# Nanobody substitutions against bacterial ribosomal protein bL17

Target, large ribosomal subunit protein bL17: MRHLRTGKKLGRTSKHRIAMTRNLVTSLIDEERVRTTLAKAKEVRRHAERIITIGRKGTLHARRLAAAYLMTPASVKKLIETIGPRYKDRPGGYTRILRLPPRPGDAAPMAFLELVDRDDSREKARQERRQKKQEAQGEQKTAS

Starting nanobody, numbered sequentially along the chain: EVQLVESGGGLVQAGGSLRLSCVASGIEVEYYVLAWYRQPPGNERDWVATISPDITSYADSVKGRFTVSRDNAKNTLYLQMNSLEPEDTATYYCWDFWNDIWGQGTLVTVSS

The two are predicted to dock like this:
């Protein structure tokens, strides 16, 4: 199928897509892991790798460019002061995609997009809540 | 499918002015993070200016002399260069951060 696209329609689609991607990259810098669809994870990964490459340089230019892209001052600070230095000696490959089970409603392929060697303190808290939920469901099964 | 085409380069005397244009296709300049870089002869490509929906920023060497702007209706990014000096001689490139796409460049030569 051949696609004919108008600039105005593409512009609105581009606005939403750009904002969503900037938000997901910002969240990835802040949380060091995000859950999203596999398709979004693959697309966002490229932008995330680029911003981290810029952040490794640690220059004023790098900070200014990061500020033009990331949605919050806190994420810019974290990129320059924490994330960039962490990967200073790594020539690339700062992220990984981990596939998850399909989303129940629409069976969308899901994934984590995460930083390699990430700070996993927030993930430990989420895993504890998940384990408590699974234990509660298991207890309900045995009582029935 | 994304293209950036620079124009407006040329020979100008020191103290003069020049406006570079970067016409974009496949993106909307209004929503993107775009930048100007320059490559002096025999040197690395240097950052000049960045524009995004939220901010505009400049390298210290050009601050006060150069202004980056955009015309959303023409889908064009501009670099207004005033008080040009011989050290501003370079090939000037526009860059789309989002897609990592560069234009072919436009040569600016500033004679003393």
């Amino acid at each position: 199928m051949r696609h004919l696209r108008t600039g105005k329609k593409l512009g609105r689609t581009s606005k939403h897509r750009i904002a969503m991607t900037r938000n997901l990259v910002t969240s990835l810098i802040d949380e060091e892991r995000v859950r999203t669809t596999l398709a979004k994870a693959k697309e966002v990964r490229r932008h995330a790798e680029r911003i981290i490459t810029i952040g490794r340089k640690g220059t004023l230019h790098a900070r200014r460019l990061a500020a033009a892209y990331l949605m919050t001052p806190a994420s810019v600070k974290k990129l320059i002061e924490t994330i960039g230095p962490r990967y200073k000696d790594r020539p690339g490959g700062y992220t990984r995609i981990l596939r998850l089970p399909p989303r129940p409603g629409d069976a969308a392929p899901m994934a984590f997009l995460e930083l390699v060697d990430r700070d996993d303190s927030r993930e430990k808290a989420r895993q504890e809540r998940r384990q408590k939920k699974q234990e509660a469901q298991g207890e309900q099964k045995t009582a029935s | 499918e994304v293209q950036l085409v620079e124009s407006g380069g040329g020979l100008v005397q020191a103290g003069g002015s020049l406006r570079l244009s970067c016409v974009a296709s496949g993106i909307e300049v209004e929503y993107y993070v775009l930048a100007w870089y320059r490559q002096p002869p025999g040197n690395e490509r240097d950052w000049v200016a960045t524009i995004s929906p939220d901010i505009t920023s400049y390298a210290d060497s050009v601050k006060g002399r150069f202004t980056v702007s955009r015309d959303n209706a023409k889908n064009t990014l501009y670099l207004q260069m005033n008080s040009l000096e011989p050290e501003d001689t370079a090939t000037y490139y526009c860059w789309d951060f989002w897609n990592d796409i560069w234009g072919q460049g436009t040569l600016v030569t500033v004679s003393s």

All structures and binding changes described here were computed, not measured.

## p.Phe97Ile and p.Asp100Asn

In CDR3, Phe97 packed against the target's Arg50, Ile51, Ile54 and Tyr69, while Asp100 formed a salt bridge with Arg50. In our computational screen, changing them to Ile and Asn was predicted to weaken binding. No reliable pose emerged, and the pair was dropped. Losing the ring, the charge or both may have been responsible.

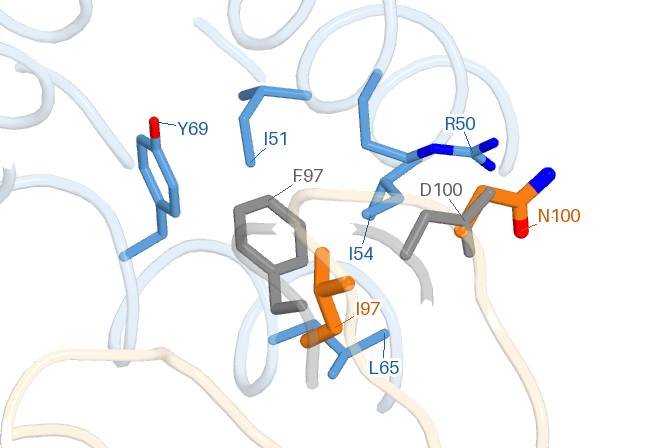
p.Phe97Ile and p.Asp100Asn near the target's Arg50, Ile51, Ile54 and Tyr69, with old side chains gray, new ones orange and target residues blue. Here and below, any dashes link polar atoms that lie close in one sampled model; the text counts only contacts that most of the models share.

## p.Tyr31Asn and p.Tyr32Trp

These CDR1 tyrosines rested on the target's Lys15 and Ile18, respectively. Introducing Asn31 and Trp32 brought a predicted decline in binding. The complex could not be modelled confidently, and neither was kept. Asn may have offered too little surface, or Trp too much bulk.

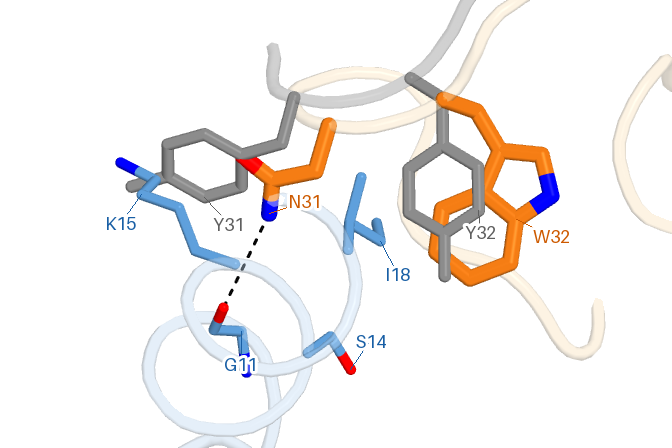
p.Tyr31Asn and p.Tyr32Trp near the target's Lys15 and Ile18.

## p.Ile55Leu

Ile55 in CDR2 lay against the target's Ala67 and Ala68. With Leu there, the complex was expected to be about as stable as before. Leu touched both alanines, suggesting that branching mattered little on this nonpolar patch. Ile stayed.

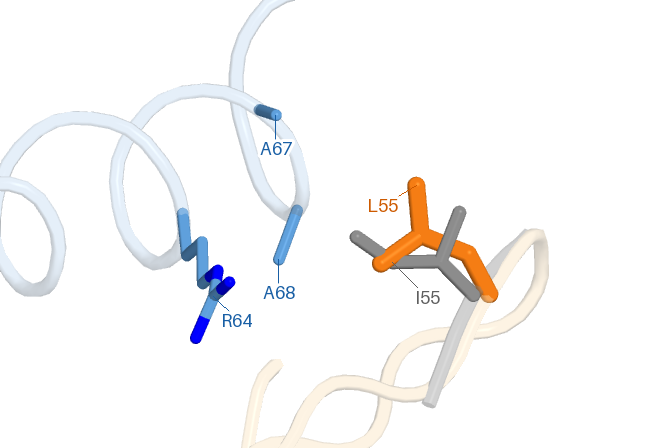
p.Ile55Leu beside the target's Ala67 and Ala68.

## p.Trp98Lys

Trp98 in CDR3 contacted the target's Ile18, Thr21 and His47, with a backbone hydrogen bond to Arg46. Lys at this position was predicted to weaken binding. Its placement was uncertain, and it was discarded. A positive charge probably sat poorly among the target's arginines.

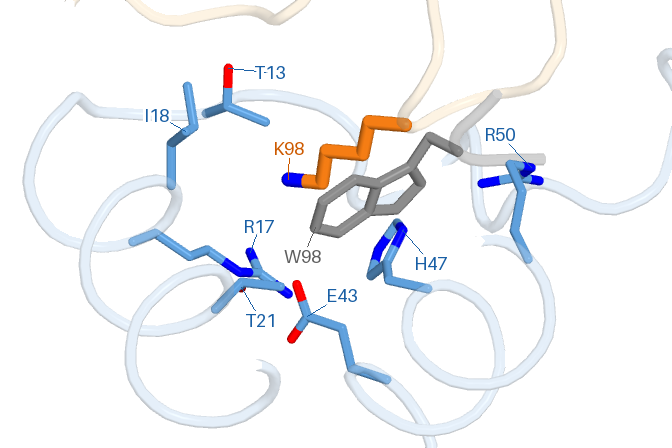
p.Trp98Lys near the target's Arg17, Ile18, His47 and Arg50.

## p.Trp98Ser

Changing the same tryptophan, which covered the target's Ile18, Thr21 and His47, to Ser gave a predicted improvement in binding. Ser98 made backbone hydrogen bonds with the target's His47 and Arg50. A small, neutral residue may have let the loop settle against that helix, which neither bulky Trp nor charged Lys would do as easily. This became the working design.

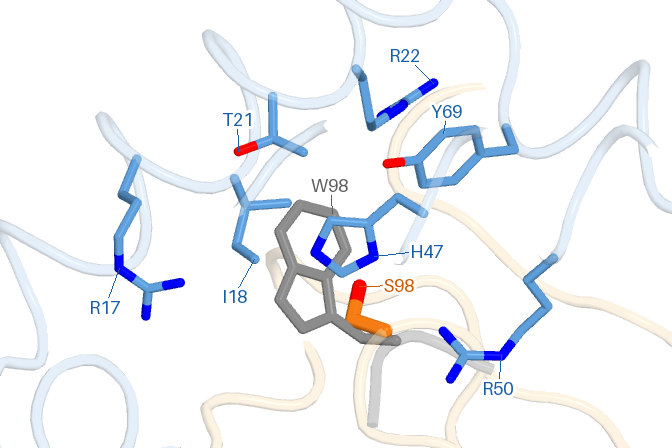
p.Trp98Ser near the target's Ile18, Thr21, His47 and Arg50.

## p.Glu28Asp

In the working design, Glu28 in CDR1 touched the target's Gly11 and hydrogen-bonded to Ser14. Once the binder acquired Asp, the modelled complex was much less stable. No dependable pose was found, and Glu stayed. Asp carries the same charge but is one carbon shorter, so it may have fallen short of Ser14.

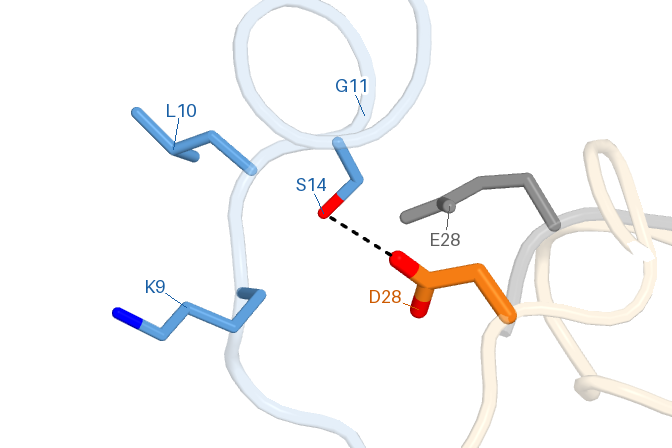
p.Glu28Asp beside the target's Gly11 and Ser14.

## p.Ser57Glu

Ser57 in CDR2 packed against the target's Arg64. The screen predicted that Glu here would weaken binding. The pose was unresolved, and Ser was retained. The contacts did not explain the loss, since an acid beside an arginine would ordinarily look favorable.

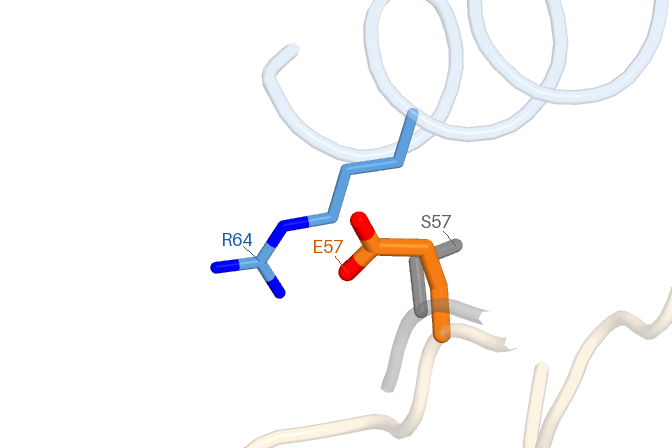
p.Ser57Glu beside the target's Arg64.

## p.Asp100Glu

Asp100 in CDR3 both leaned on the target's Arg50 and paired with its charge. Introducing Glu produced a steep decline in predicted binding. The variant lacked a trustworthy pose and was set aside. Because the charge was conserved, the salt bridge probably depended on the shorter reach of Asp.

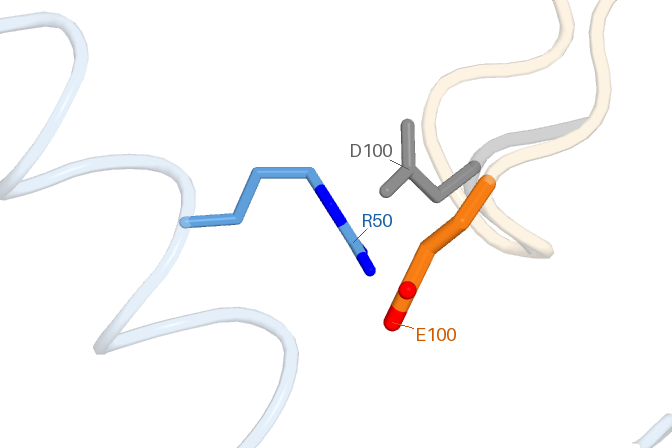
p.Asp100Glu beside the target's Arg50, with the variant laid onto the earlier design's pose.

## p.Tyr31Asp

Tyr31 in CDR1 lay along the target's Lys15. With Asp in its place, the complex was expected to be far less stable. The binder could not be placed reliably, and Tyr stayed. An opposite charge apparently could not replace a broad ring against the lysine's hydrocarbon chain.

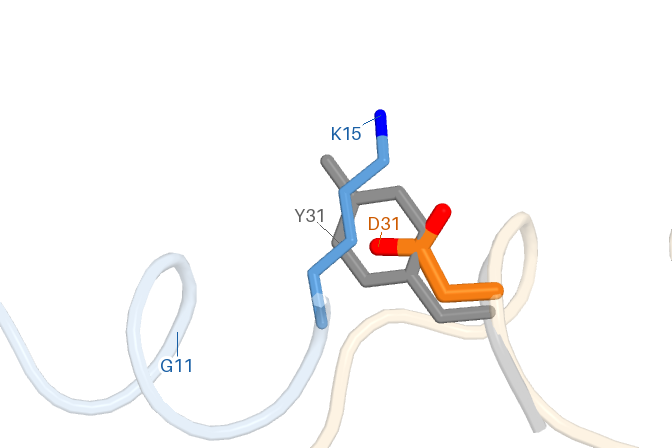
p.Tyr31Asp near the target's Gly11 and Lys15.

## p.Thr50Val and p.Ile55Val

In CDR2, Thr50 only grazed the target's Leu65 and Ala68, while Ile55 touched Ala67 and Ala68. Valine at both positions was predicted to strengthen binding greatly. Val50 packed against Leu65 and Ala68, and Val55 kept only Ala68. Exchanging threonine's hydroxyl for a methyl plausibly suited this nonpolar surface, though this design alone could not separate the substitutions. Both entered the working design.

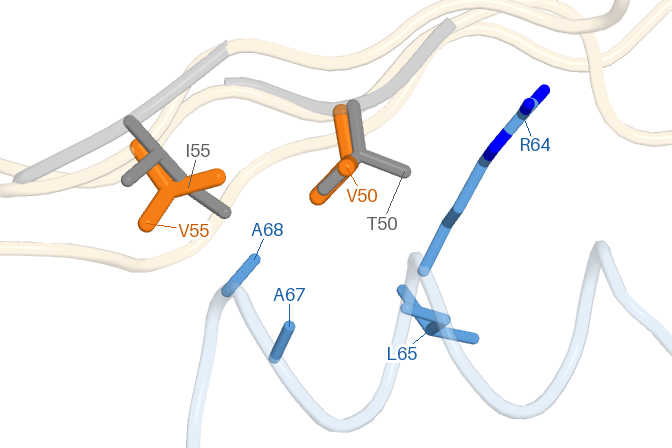
p.Thr50Val and p.Ile55Val against the target's Leu65, Ala67 and Ala68.

## p.Tyr31Arg

Replacing Tyr31, still resting on the target's Lys15, with Arg led to a large predicted decline in binding. Arg31 packed on Lys15 but brought two positive charges together. Repulsion probably added to the loss of the ring, as Asp had also fared badly. The working design kept Tyr.

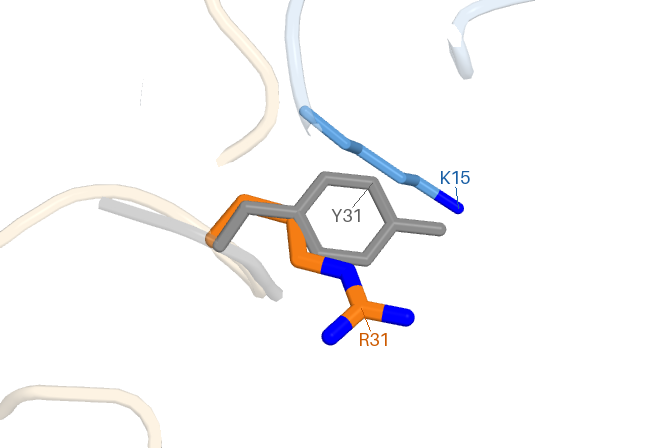
p.Tyr31Arg beside the target's Lys15.

## p.Val55Ile

Val55 in CDR2 contacted the target's Ala68. With Ile restored, the computed stability of the complex was about the same. Ile regained Ala67 to no evident benefit, so Val stayed. This pointed to p.Thr50Val as the main source of the earlier paired gain.

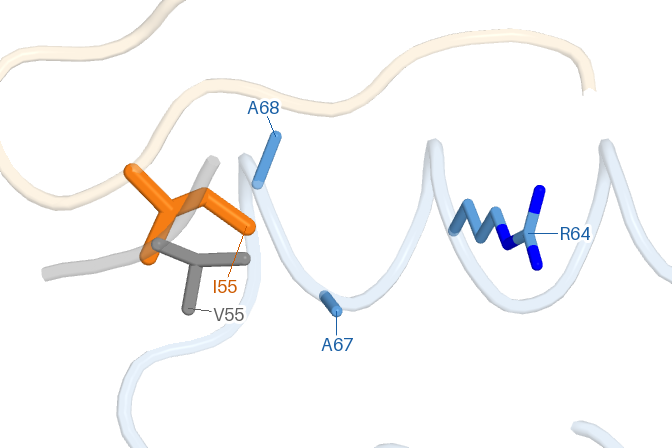
p.Val55Ile beside the target's Ala67 and Ala68.

## p.Tyr31Met and p.Val33Gln

In CDR1, Tyr31 met the target's Lys15, and Val33 sat on Ala68 and Tyr69. Together, Met31 and Gln33 were predicted to weaken binding sharply. No convincing pose resulted, and both were dropped. Removing the ring again may have been costly, as may putting a polar amide on a nonpolar patch.

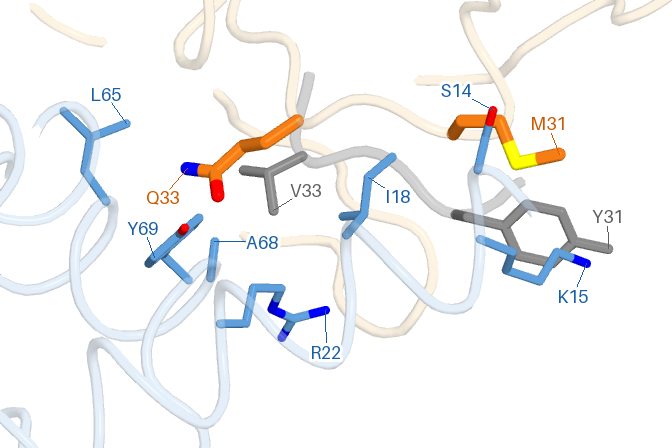
p.Tyr31Met and p.Val33Gln near the target's Lys15, Ala68 and Tyr69.

## p.Asp54Glu and p.Ser57Asn

In CDR2, Asp54 formed a salt bridge with the target's Arg22, and Ser57 by now only brushed Arg64. Introducing Glu54 and Asn57 yielded a predicted improvement in binding. Glu54 kept the salt bridge, Asn57 packed on Arg64 and hydrogen-bonded to its backbone, and the binder's Ala59 gained contact with the target's His61. The neutral amide may have supplied a hydrogen-bond donor that Glu57 lacked, but neither substitution was tested alone. Both joined the working design.

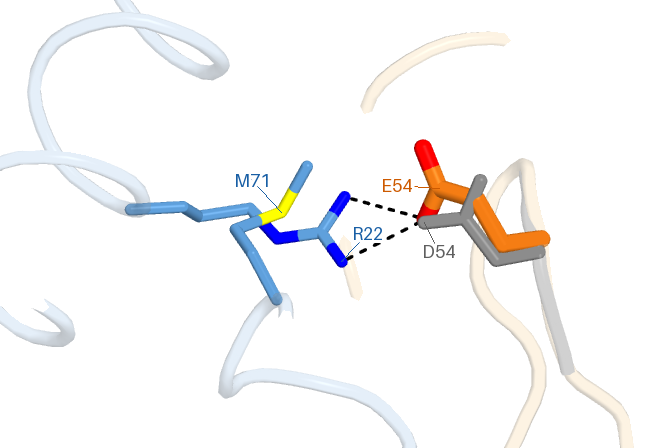
p.Asp54Glu near the target's Arg22 and Met71.

## p.Tyr32Leu and p.Phe97Leu

Tyr32 in CDR1 touched the target's Ile18, while Phe97 in CDR3 spanned His47, Arg50, Ile51, Ile54 and Tyr69. With Leu at both positions, the modelled complex was much less stable. Leu32 still met Ile18, but Leu97 retained only Arg50 and Tyr69, and the binder's Glu28 lost its hydrogen bond to the target's Ser14. Leu probably underfilled the space occupied by Phe97, though position 32 may also have contributed. Neither was kept.

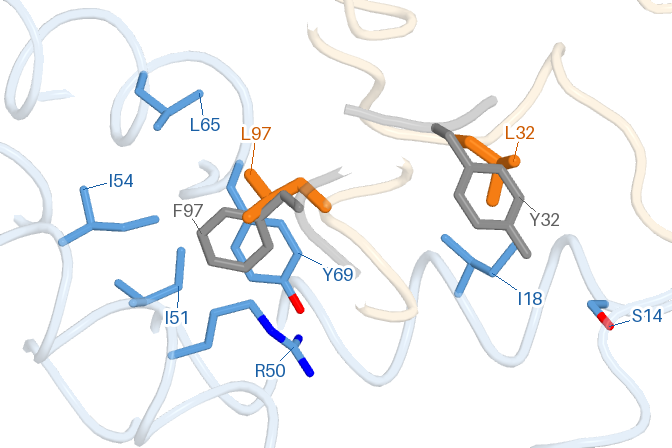
p.Tyr32Leu and p.Phe97Leu near the target's Ile18, Arg50, Ile51, Ile54 and Tyr69.

## The resulting nanobody

The best design carried p.Thr50Val, p.Asp54Glu, p.Ile55Val, p.Ser57Asn and p.Trp98Ser. It had a confidently modelled interface and was predicted to bind far better than the starting nanobody.

Its sequence: EVQLVESGGGLVQAGGSLRLSCVASGIEVEYYVLAWYRQPPGNERDWVAVISPEVTNYADSVKGRFTVSRDNAKNTLYLQMNSLEPEDTATYYCWDFSNDIWGQGTLVTVSS

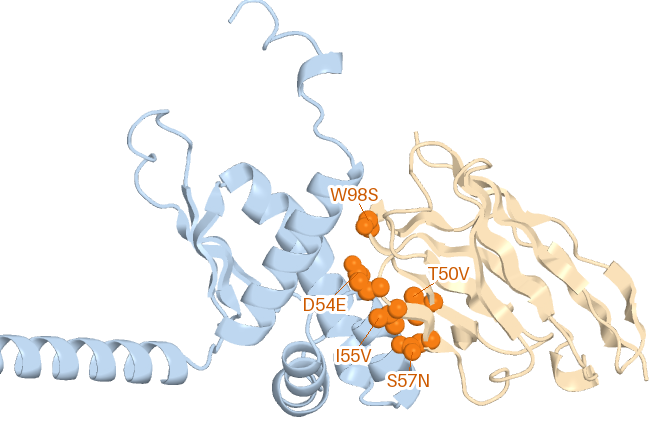
The whole final complex, with the target pale blue, the binder pale orange and side chains that differ from the start shown as orange spheres.

## What the predictions favored against bL17

The predictions favored nonpolar packing on the target's Leu65, Ala68 and Tyr69, supplied by the binder's Val50 and Val33. Nearby position 55 tolerated Val, Ile or Leu. Tyr31 was preferred against the target's Lys15. Tyr32 on Ile18 and Phe97 against Ile51 and Ile54 also seemed worth keeping, although they were changed only in pairs. Position 98 did best with small, neutral Ser, whose backbone bonded to the target's Arg46 in the final model.

Polar contacts appeared to need the right reach: Glu28 for the target's Ser14 and Asp100 for Arg50. Glu54 with Asn57 suited the target's Arg22 and Arg64, and the untested framework residues Trp47 and Asp60 also engaged Arg64.

The predictions argued against positive charges at binder positions 31 and 98, and against swapping Asp and Glu at 28 or 100. Although the target surface was rich in basic residues, adding an acid at 31 or 57 was also disfavored.